Q: What chemical problem does this site pose?

A: The target, ABC-three component system middle component 6 from Clostridium, presents helices and loops where nonpolar side chains lie among acidic, basic and amide groups. A binder has to cover the greasy parts without leaving charges buried and unpaired. All structures and binding changes here are computed, not observed.

Q: The target sequence is: MILPSKHVKLSESLIGLGAFIIELLNNEPMSLEDSWERFNKEYIDTEIIRKKHNIDTYIDAIMLLYMVGAIEINDKEELICI

The starting antibody Fv is: VH: EVQLQESGPSLVKPSQTLSLTCSVTGDSVSSNGWSWIRKFPGNKLEYMGYISFIGYTYYHPSLKSRISITRDTSKNQYYLQLNSVTTEDTATYYCARKKGEYWGQGTSVTVSS VL: DIVLTQSPATLSVTPGDSVSLSCRASQSVSHYLHWYQQKSHESPRLLIKYANQLESGIPSRFSGSGSGTDFTLSINSVETEDFGMYFCQQTDDKPYTFGGGTKLEIK

Predicted starting complex, target first:
Amino acid sequence: MILPSKHVKLSESLIGLGAFIIELLNNEPMSLEDSWERFNKEYIDTEIIRKKHNIDTYIDAIMLLYMVGAIEINDKEELICI
Amino acid sequence: EVQLQESGPSLVKPSQTLSLTCSVTGDSVSSNGWSWIRKFPGNKLEYMGYISFIGYTYYHPSLKSRISITRDTSKNQYYLQLNSVTTEDTATYYCARKKGEYWGQGTSVTVSS
Amino acid sequence: DIVLTQSPATLSVTPGDSVSLSCRASQSVSHYLHWYQQKSHESPRLLIKYANQLESGIPSRFSGSGSGTDFTLSINSVETEDFGMYFCQQTDDKPYTFGGGTKLEIK
Repeated sequence: MILPSKHVKLSESLIGLGAFIIELLNNEPMSLEDSWERFNKEYIDTEIIRKKHNIDTYIDAIMLLYMVGAIEINDKEELICI
Repeated sequence: EVQLQESGPSLVKPSQTLSLTCSVTGDSVSSNGWSWIRKFPGNKLEYMGYISFIGYTYYHPSLKSRISITRDTSKNQYYLQLNSVTTEDTATYYCARKKGEYWGQGTSVTVSS
Repeated sequence: DIVLTQSPATLSVTPGDSVSLSCRASQSVSHYLHWYQQKSHESPRLLIKYANQLESGIPSRFSGSGSGTDFTLSINSVETEDFGMYFCQQTDDKPYTFGGGTKLEIK
């Protein structure tokens, strides 16, 4: 049984994405959709992050942050940093 | 309460390097992003750049060839270095948390022979 | 670069008046527009963030409105301590930019 190298890269990519997402949400609470738009504008369009990520990878990073308790969802359905 | 304090020379000769320090109290430099902003004579404000809490930097395009923003988390300080200054770099320099949430007192820097 | 145009350049009022300061962006900045006050010999102070969110510790006579390209800072019943310079800042697109300021002065 061979562990796929994609799982290792995906895990590393999710951790890296998580750090940028936390930085973004530390400025203001945002809906998931607004956070994705802001992420692209702050980091992708400026080439701070050269690897483009699709929305599915972004959502996976959000879910990771939620599961580890780094973010919450408020009563306005906004993501917030804890 | 968060406080920021700029320190460095008030007079720099043309072609020299301007080096400023921002000392932060009441917060950790590693927990936030931090900016340098300057105000020219005549009340024109310019956002110079920032260092993010994860250590990435952004610089204003007009300054990119000669600016450096760094930090030392063990001293709870972050720094501005501006190379090859001219009289057009005469300004009041501010450090700020995030993009302008809290500002230091400002330090006046004159570039003159 | 996004240009922020503040008007008027100078606004002369009597304490007790209500005033509005304008900031116009050369392209949409969504809600990423912030207002600062700078009195003589002081550092800028954040008043309003994200177009309409009052910063903690700022008197409720200050309010902000607008989105996109047209923004307004309102001061209801100006007090003597309110005189000074007011700047808008956009943080939607890099480079982040400031307006040229409005001077609020006593009539």

How do they meet?

A: HC and LC mark the binder's heavy and light chains, each numbered sequentially; residues without either label are the target's. CDR-H2 covers Ala19, Phe20 and Ile48, while the LC loops engage Glu28, Arg38, Lys41 and Glu42. Each step is compared with the incumbent, the best design so far.

Q: Would HC Y56R/LC D92E make a stronger or a weaker candidate?

A: Weaker, by prediction. HC Tyr56 in CDR-H2 rests against Phe20 and Ile48, and LC Asp92 in CDR-L3 forms salt bridges with Arg38 and Lys41. The variant has no reliable pose, but a charge on that nonpolar patch or a longer acid could be responsible.

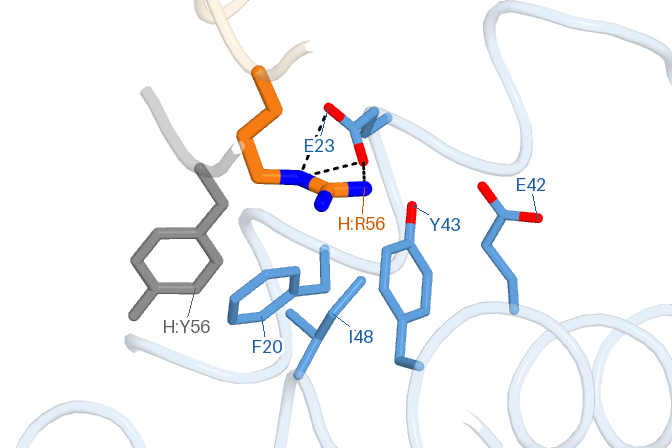
HC Y56R near Phe20 and Ile48, with the old side chain gray, the new one orange and target residues blue. Throughout, dashed lines are the polar contacts of just the one model drawn; the description keeps to bonds found in a majority of the models.

Q: Does HC N32D/F53S improve on the incumbent?

A: Yes, predicted binding improves, and both mutations carry forward. In CDR-H1, HC Asp32 gives up asparagine's hydrogen bond to Asn26. In CDR-H2, HC Ser53 sheds the ring's contact with Ile22 and Glu23 but keeps the backbone hydrogen bond to Glu23. HC Tyr50 and HC Tyr58 now reach Ile48, so losing bulk may let the loop settle, though neither mutation is isolated.

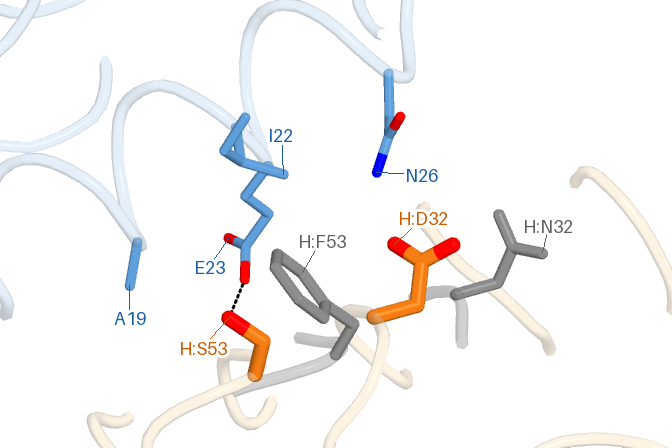
HC N32D/F53S with Ile22, Glu23 and Asn26.

Q: Is complex formation favoured or disfavoured by HC S52R/LC Y96W?

A: Disfavoured, in the model. HC Ser52 in CDR-H2 only grazes the target, whereas arginine forms a salt bridge with Glu23 and touches Tyr43. But tryptophan in CDR-L3 loses LC Tyr96's hydrogen bond to Glu42, and those from HC Ser53 to Glu23 and HC Lys98 to Asn26 also go. The added bulk may displace its neighbours.

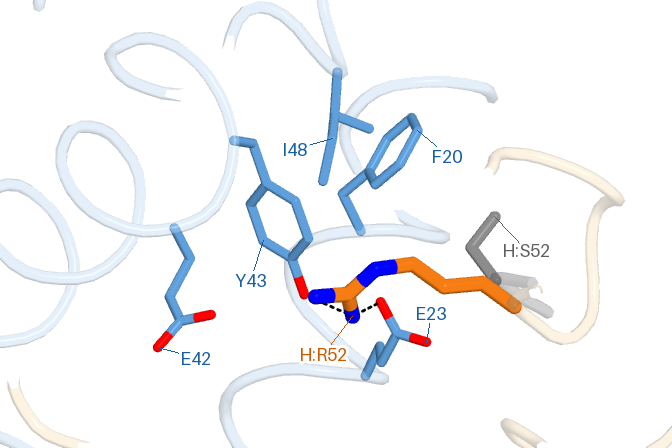
HC S52R with Phe20, Glu23 and Tyr43.

Q: Would you keep HC I54Y/LC Y96H or drop it?

A: Drop it; predicted binding suffers badly. HC Ile54 in CDR-H2 fits against Ala19 and Phe20, where tyrosine may be too large, and histidine may not reach Glu42 as LC Tyr96 does. No dependable pose emerges to check either idea.

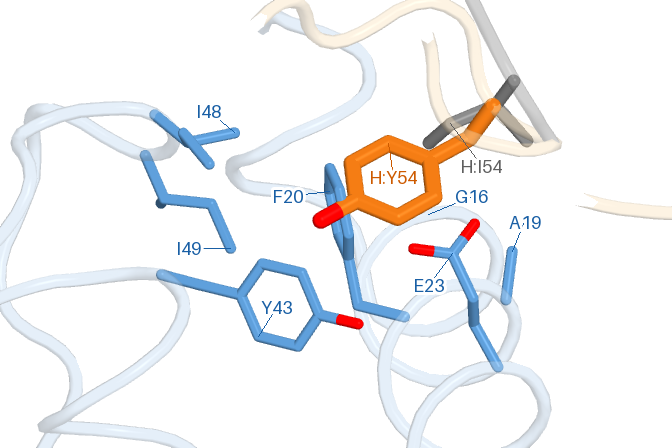
HC I54Y laid onto the earlier design's pose, near Ala19 and Phe20.

Q: Is binding better after HC G33K/Y50V?

A: No, it is predicted to be about unchanged. Replacing glycine in CDR-H1, HC Lys33 only brushes Glu23 and Asn27. Valine in CDR-H2 loses HC Tyr50's contact with Ile48, and the salt bridge from HC Lys99 in CDR-H3 to Glu42 disappears. The contacts don't explain why this costs so little.

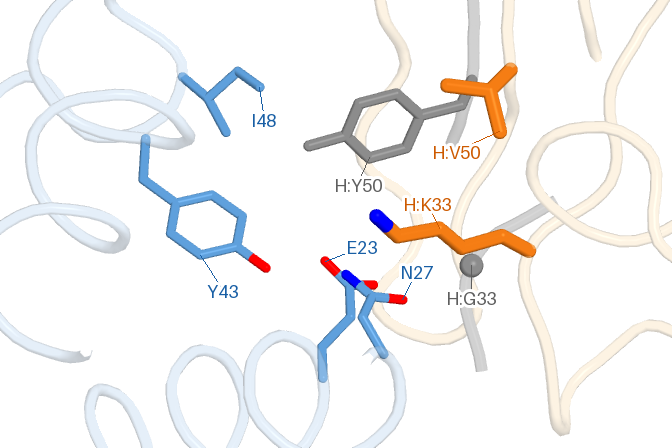
HC G33K/Y50V with Glu23, Asn27 and Ile48.

Q: Suppose someone swaps in HC S52R/LC Y50H. Is that an upgrade?

A: No, a predicted downgrade, with the pose unresolved. LC Tyr50 in CDR-L2 lies against Asn27 and Glu28 and hydrogen-bonds to the Asn27 backbone. Histidine may fall short there, or the arginine may crowd CDR-H2.

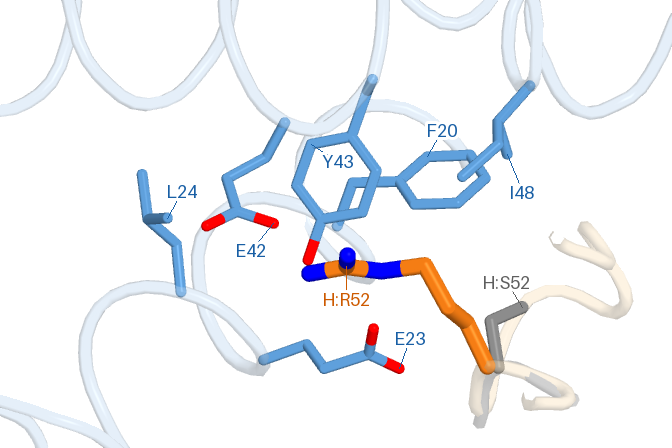
HC S52R laid onto the earlier design's pose, near Phe20 and Glu23.

Q: Is HC Y50D/LC Y96F stronger or weaker?

A: Neither; it computes as roughly equivalent. HC Asp50 leaves Ile48, and LC Phe96 lacks the hydroxyl that bonds to Glu42. HC Lys98 and HC Lys99 lose their links to Asn26 and Glu42, while the latter gains contact with Asn27. Neither tyrosine appears essential.

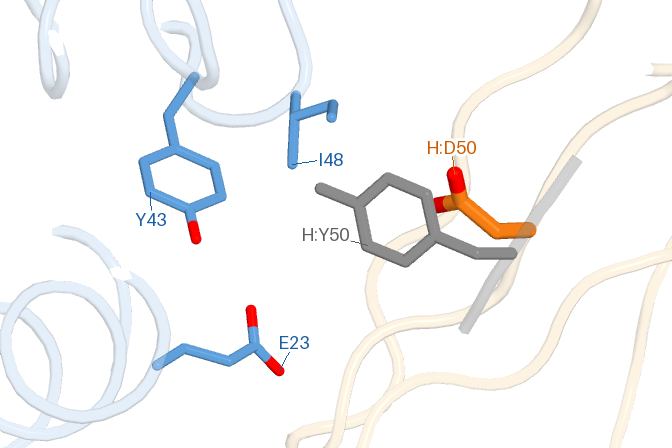
HC Y50D with Glu23, Tyr43 and Ile48.

Q: Does HC Y50N/LC Y96A improve binding?

A: No, predicted binding is on a par. Neither smaller side chain keeps steady contact with the target. HC Tyr58 shifts from Ile48 to Thr46, and HC Lys99 takes over the Asn26 backbone hydrogen bond from HC Lys98, so neighbours may be compensating.

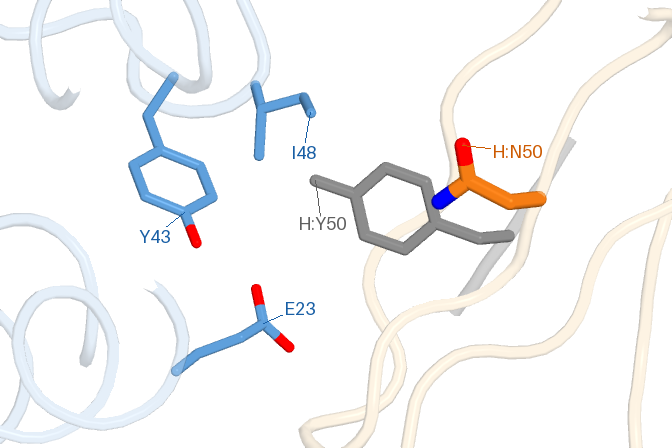
HC Y50N with Glu23, Tyr43 and Ile48.

Q: Does LC H31Y/K94L favour the complex?

A: It is predicted to disfavour it. In CDR-L1, LC Tyr31 keeps histidine's hydrogen bond to Glu28 and adds packing. In CDR-L3, leucine still touches Thr46 but loses LC Lys94's salt bridge and hydrogen bond to Glu42. That loss may contribute, though the pair can't be separated.

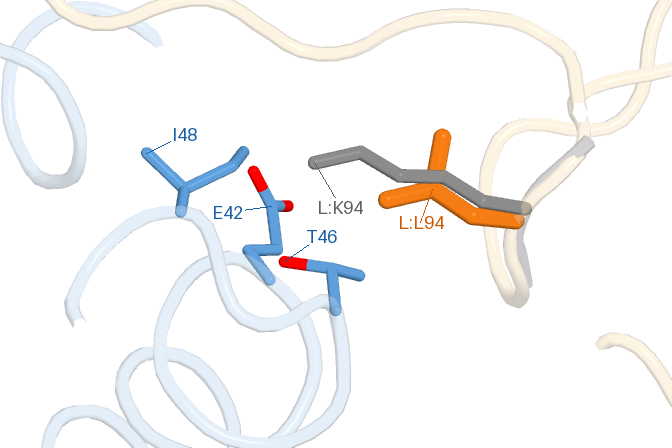
LC K94L with Glu42, Thr46 and Ile48.

Q: Keep or drop HC Y56K/LC Y32H?

A: Drop it; modelled binding falls sharply, with no trustworthy pose. LC Tyr32 in CDR-L1 hydrogen-bonds to Glu28 and lies against both it and Arg38, a span histidine may not cover. Lysine also puts a charge where HC Tyr56 covers Phe20 and Ile48.

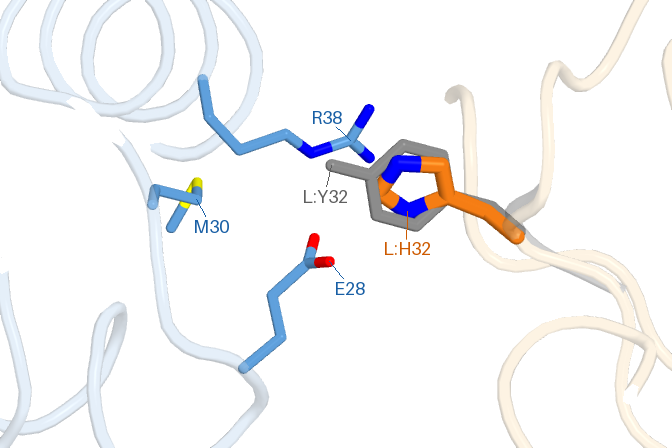
LC Y32H laid onto the earlier design's pose, near Glu28 and Arg38.

Q: Is binding better after HC Y50M/LC Y50N?

A: No, the prediction is far worse, and the pose is uncertain. Other replacements of HC Tyr50 are tolerated, so suspicion falls on losing the LC ring against Asn27 and Glu28, without proof.

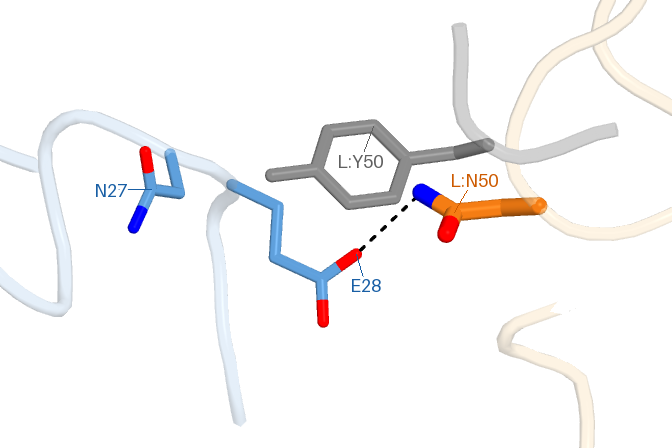
LC Y50N with Asn27 and Glu28.

Q: Would LC Y32H/D92G be an upgrade?

A: No, a large predicted downgrade. Both original residues hold Arg38, one with a ring and one with a charge, and glycine also cannot pair with Lys41. No firm placement emerges, plausibly because that shared grip is gone.

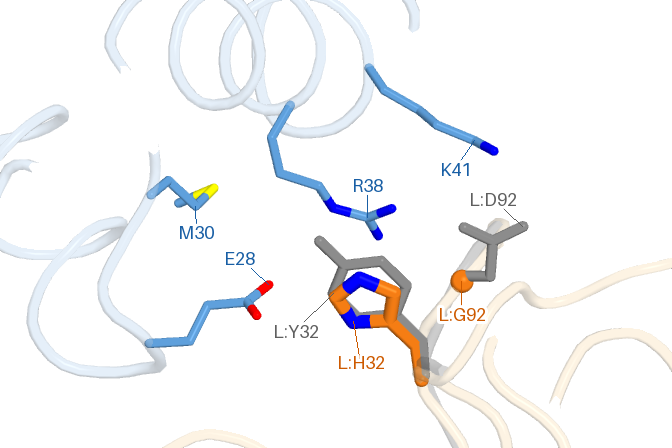
LC Y32H/D92G laid onto the earlier design's pose, near Glu28, Arg38 and Lys41.

Q: Does HC S31D/T57N look stronger or weaker?

A: Much weaker in the model, which cannot place it reliably. HC Ser31 in CDR-H1 only skims Asn26, as HC Thr57 in CDR-H2 does Ile48, so the contacts don't explain the drop. Another acid beside HC Asp32 might be unwelcome on this acid-rich surface.

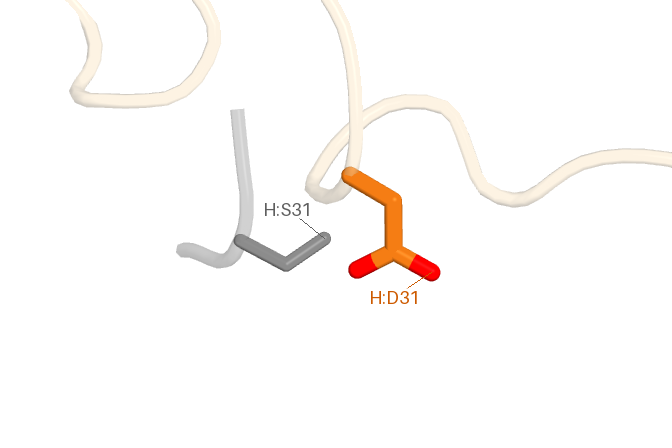
HC S31D, with no target residue close enough to draw.

Q: Has binding improved with HC G33S/LC D92E?

A: No, predicted binding declines steeply, leaving no settled pose. HC Gly33 makes only faint contact with Glu23, and lysine there is tolerated. Both variants carrying LC D92E do worse, which hints that Arg38 and Lys41 prefer aspartate's shorter reach.

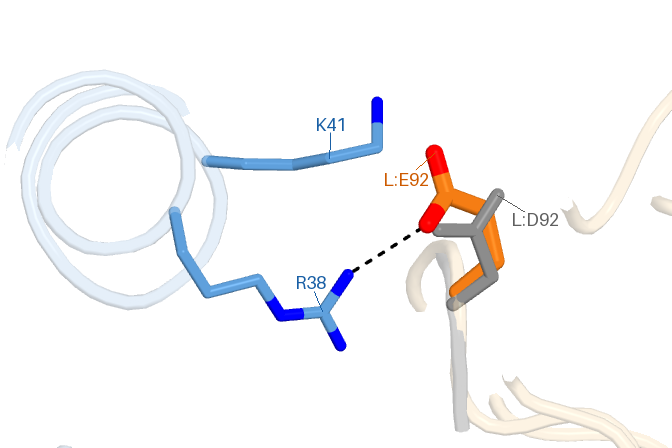
LC D92E with Arg38 and Lys41.

Q: Is the complex favoured or disfavoured by HC I54L/LC S30K?

A: Favoured, by prediction, and this becomes the incumbent. HC Leu54 keeps Ala19 and Phe20, adding contact and a backbone hydrogen bond with Glu23. HC Ser52 and HC Tyr56 also bond to Glu23, while HC Tyr50 trades Ile48 for a hydrogen bond to Glu42. In CDR-L1, lysine replaces a serine with no steady contact and sits near the like charges of Arg38 and Lys41. Leucine's different branching looks the likelier benefit, but that is inference.

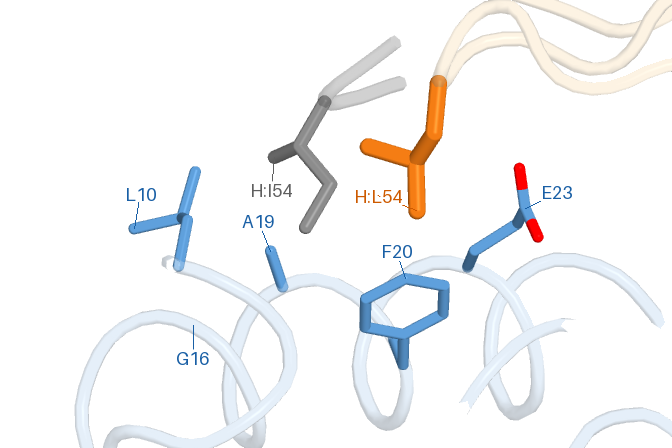
HC I54L with Ala19, Phe20 and Glu23.

Q: Would you keep HC S52G/LC D93N?

A: Drop it; computed binding suffers. Glycine loses HC Ser52's hydrogen bond to Glu23, and HC Tyr56 lets go of Glu23 too. In CDR-L3, LC Asp93's salt bridge with Lys41 becomes a neutral hydrogen bond. HC Lys99 gains a salt bridge with Glu42, apparently not enough to compensate.

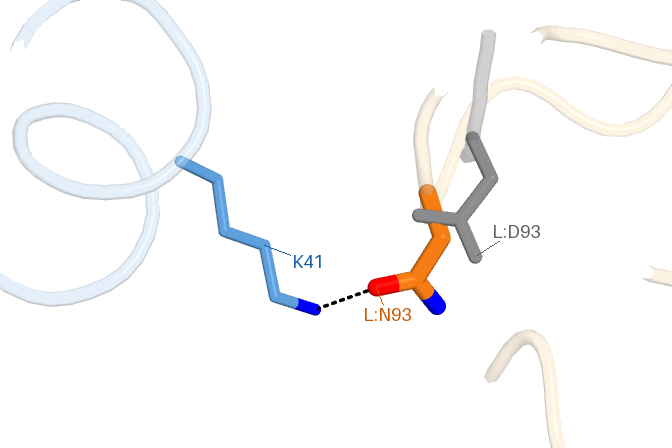
LC D93N with Lys41.

Q: Is binding better after HC S52R/LC D93A?

A: No, it is expected to be far worse, with no credible pose. Alanine cannot pair with Lys41, and arginine replaces the small hydrogen-bond donor at Glu23. HC S52R fares poorly with each partner mutation, suggesting limited room.

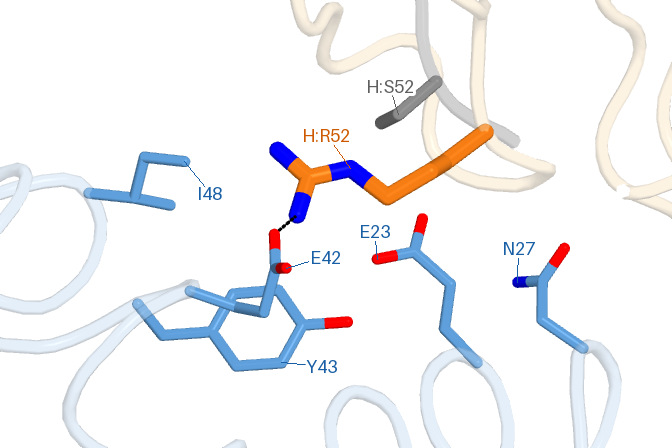
HC S52R with Glu23, Glu42 and Tyr43.

Q: Suppose HC Y50F/LC K94A goes in. Is that an upgrade?

A: Yes, a predicted upgrade, and both are kept. HC Phe50 gives up the hydrogen bond to Glu42 and settles against Ile48. LC Ala94 loses the Glu42 salt bridge and just grazes Thr46. HC Leu54, HC Tyr56 and HC Tyr58 gain contact with Gly16, Ser11 and Thr46 respectively, while HC Ser52 and HC Leu54 release Glu23. Broader packing may outweigh the polar losses, and that salt bridge looks dispensable, so it cannot simply explain the LC H31Y/K94L result.

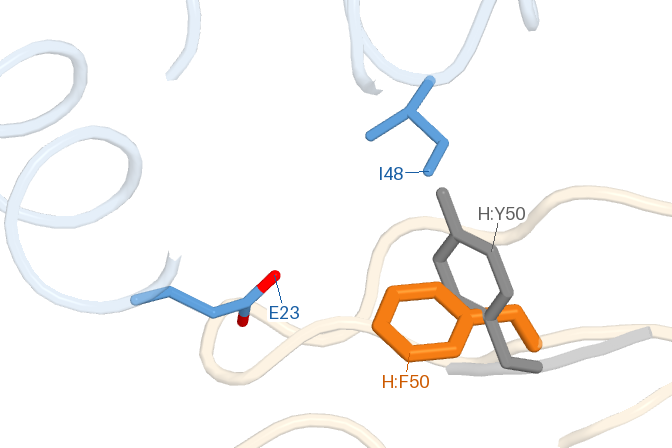
HC Y50F with Glu23 and Ile48, the old binder laid onto the new pose.

Q: Which design is best overall?

A: The one carrying HC N32D/Y50F/F53S/I54L and LC S30K/K94A. It is predicted to bind far better than the start, with a confidently modelled interface.

Its sequence is: VH: EVQLQESGPSLVKPSQTLSLTCSVTGDSVSSDGWSWIRKFPGNKLEYMGFISSLGYTYYHPSLKSRISITRDTSKNQYYLQLNSVTTEDTATYYCARKKGEYWGQGTSVTVSS VL: DIVLTQSPATLSVTPGDSVSLSCRASQSVKHYLHWYQQKSHESPRLLIKYANQLESGIPSRFSGSGSGTDFTLSINSVETEDFGMYFCQQTDDAPYTFGGGTKLEIK

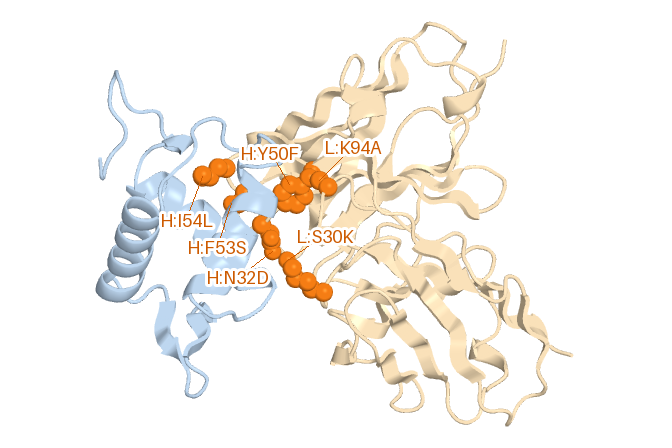
The final complex, with the target pale blue, the binder pale orange and side chains that differ from the start as orange spheres.

Q: What does this target want from a binder?

A: The predictions favour uncharged cover from CDR-H2: HC Leu54 on Gly16, Ala19 and Phe20, HC Tyr56 on Phe20, and HC Phe50 and HC Tyr58 on Ile48. Beside Glu23 they favour small polar residues, HC Ser52 and HC Ser53. In CDR-H3, HC Lys98 bonds to Asn27 and HC Lys99 pairs with Glu42.

Around Asn27, Glu28 and Arg38 they favour rings that also hydrogen-bond: LC His31, LC Tyr32 and LC Tyr50. Arg38 and Lys41 want short acids, LC Asp92 and LC Asp93, while LC Lys30 ends up paired with Glu37.

They discourage arginine at HC 52, tyrosine at HC 54, positive charge at HC 56, smaller side chains at LC 32 and LC 50, and lengthening LC Asp92 or removing either CDR-L3 acid. Because mutations come in pairs, each single-position preference remains an inference.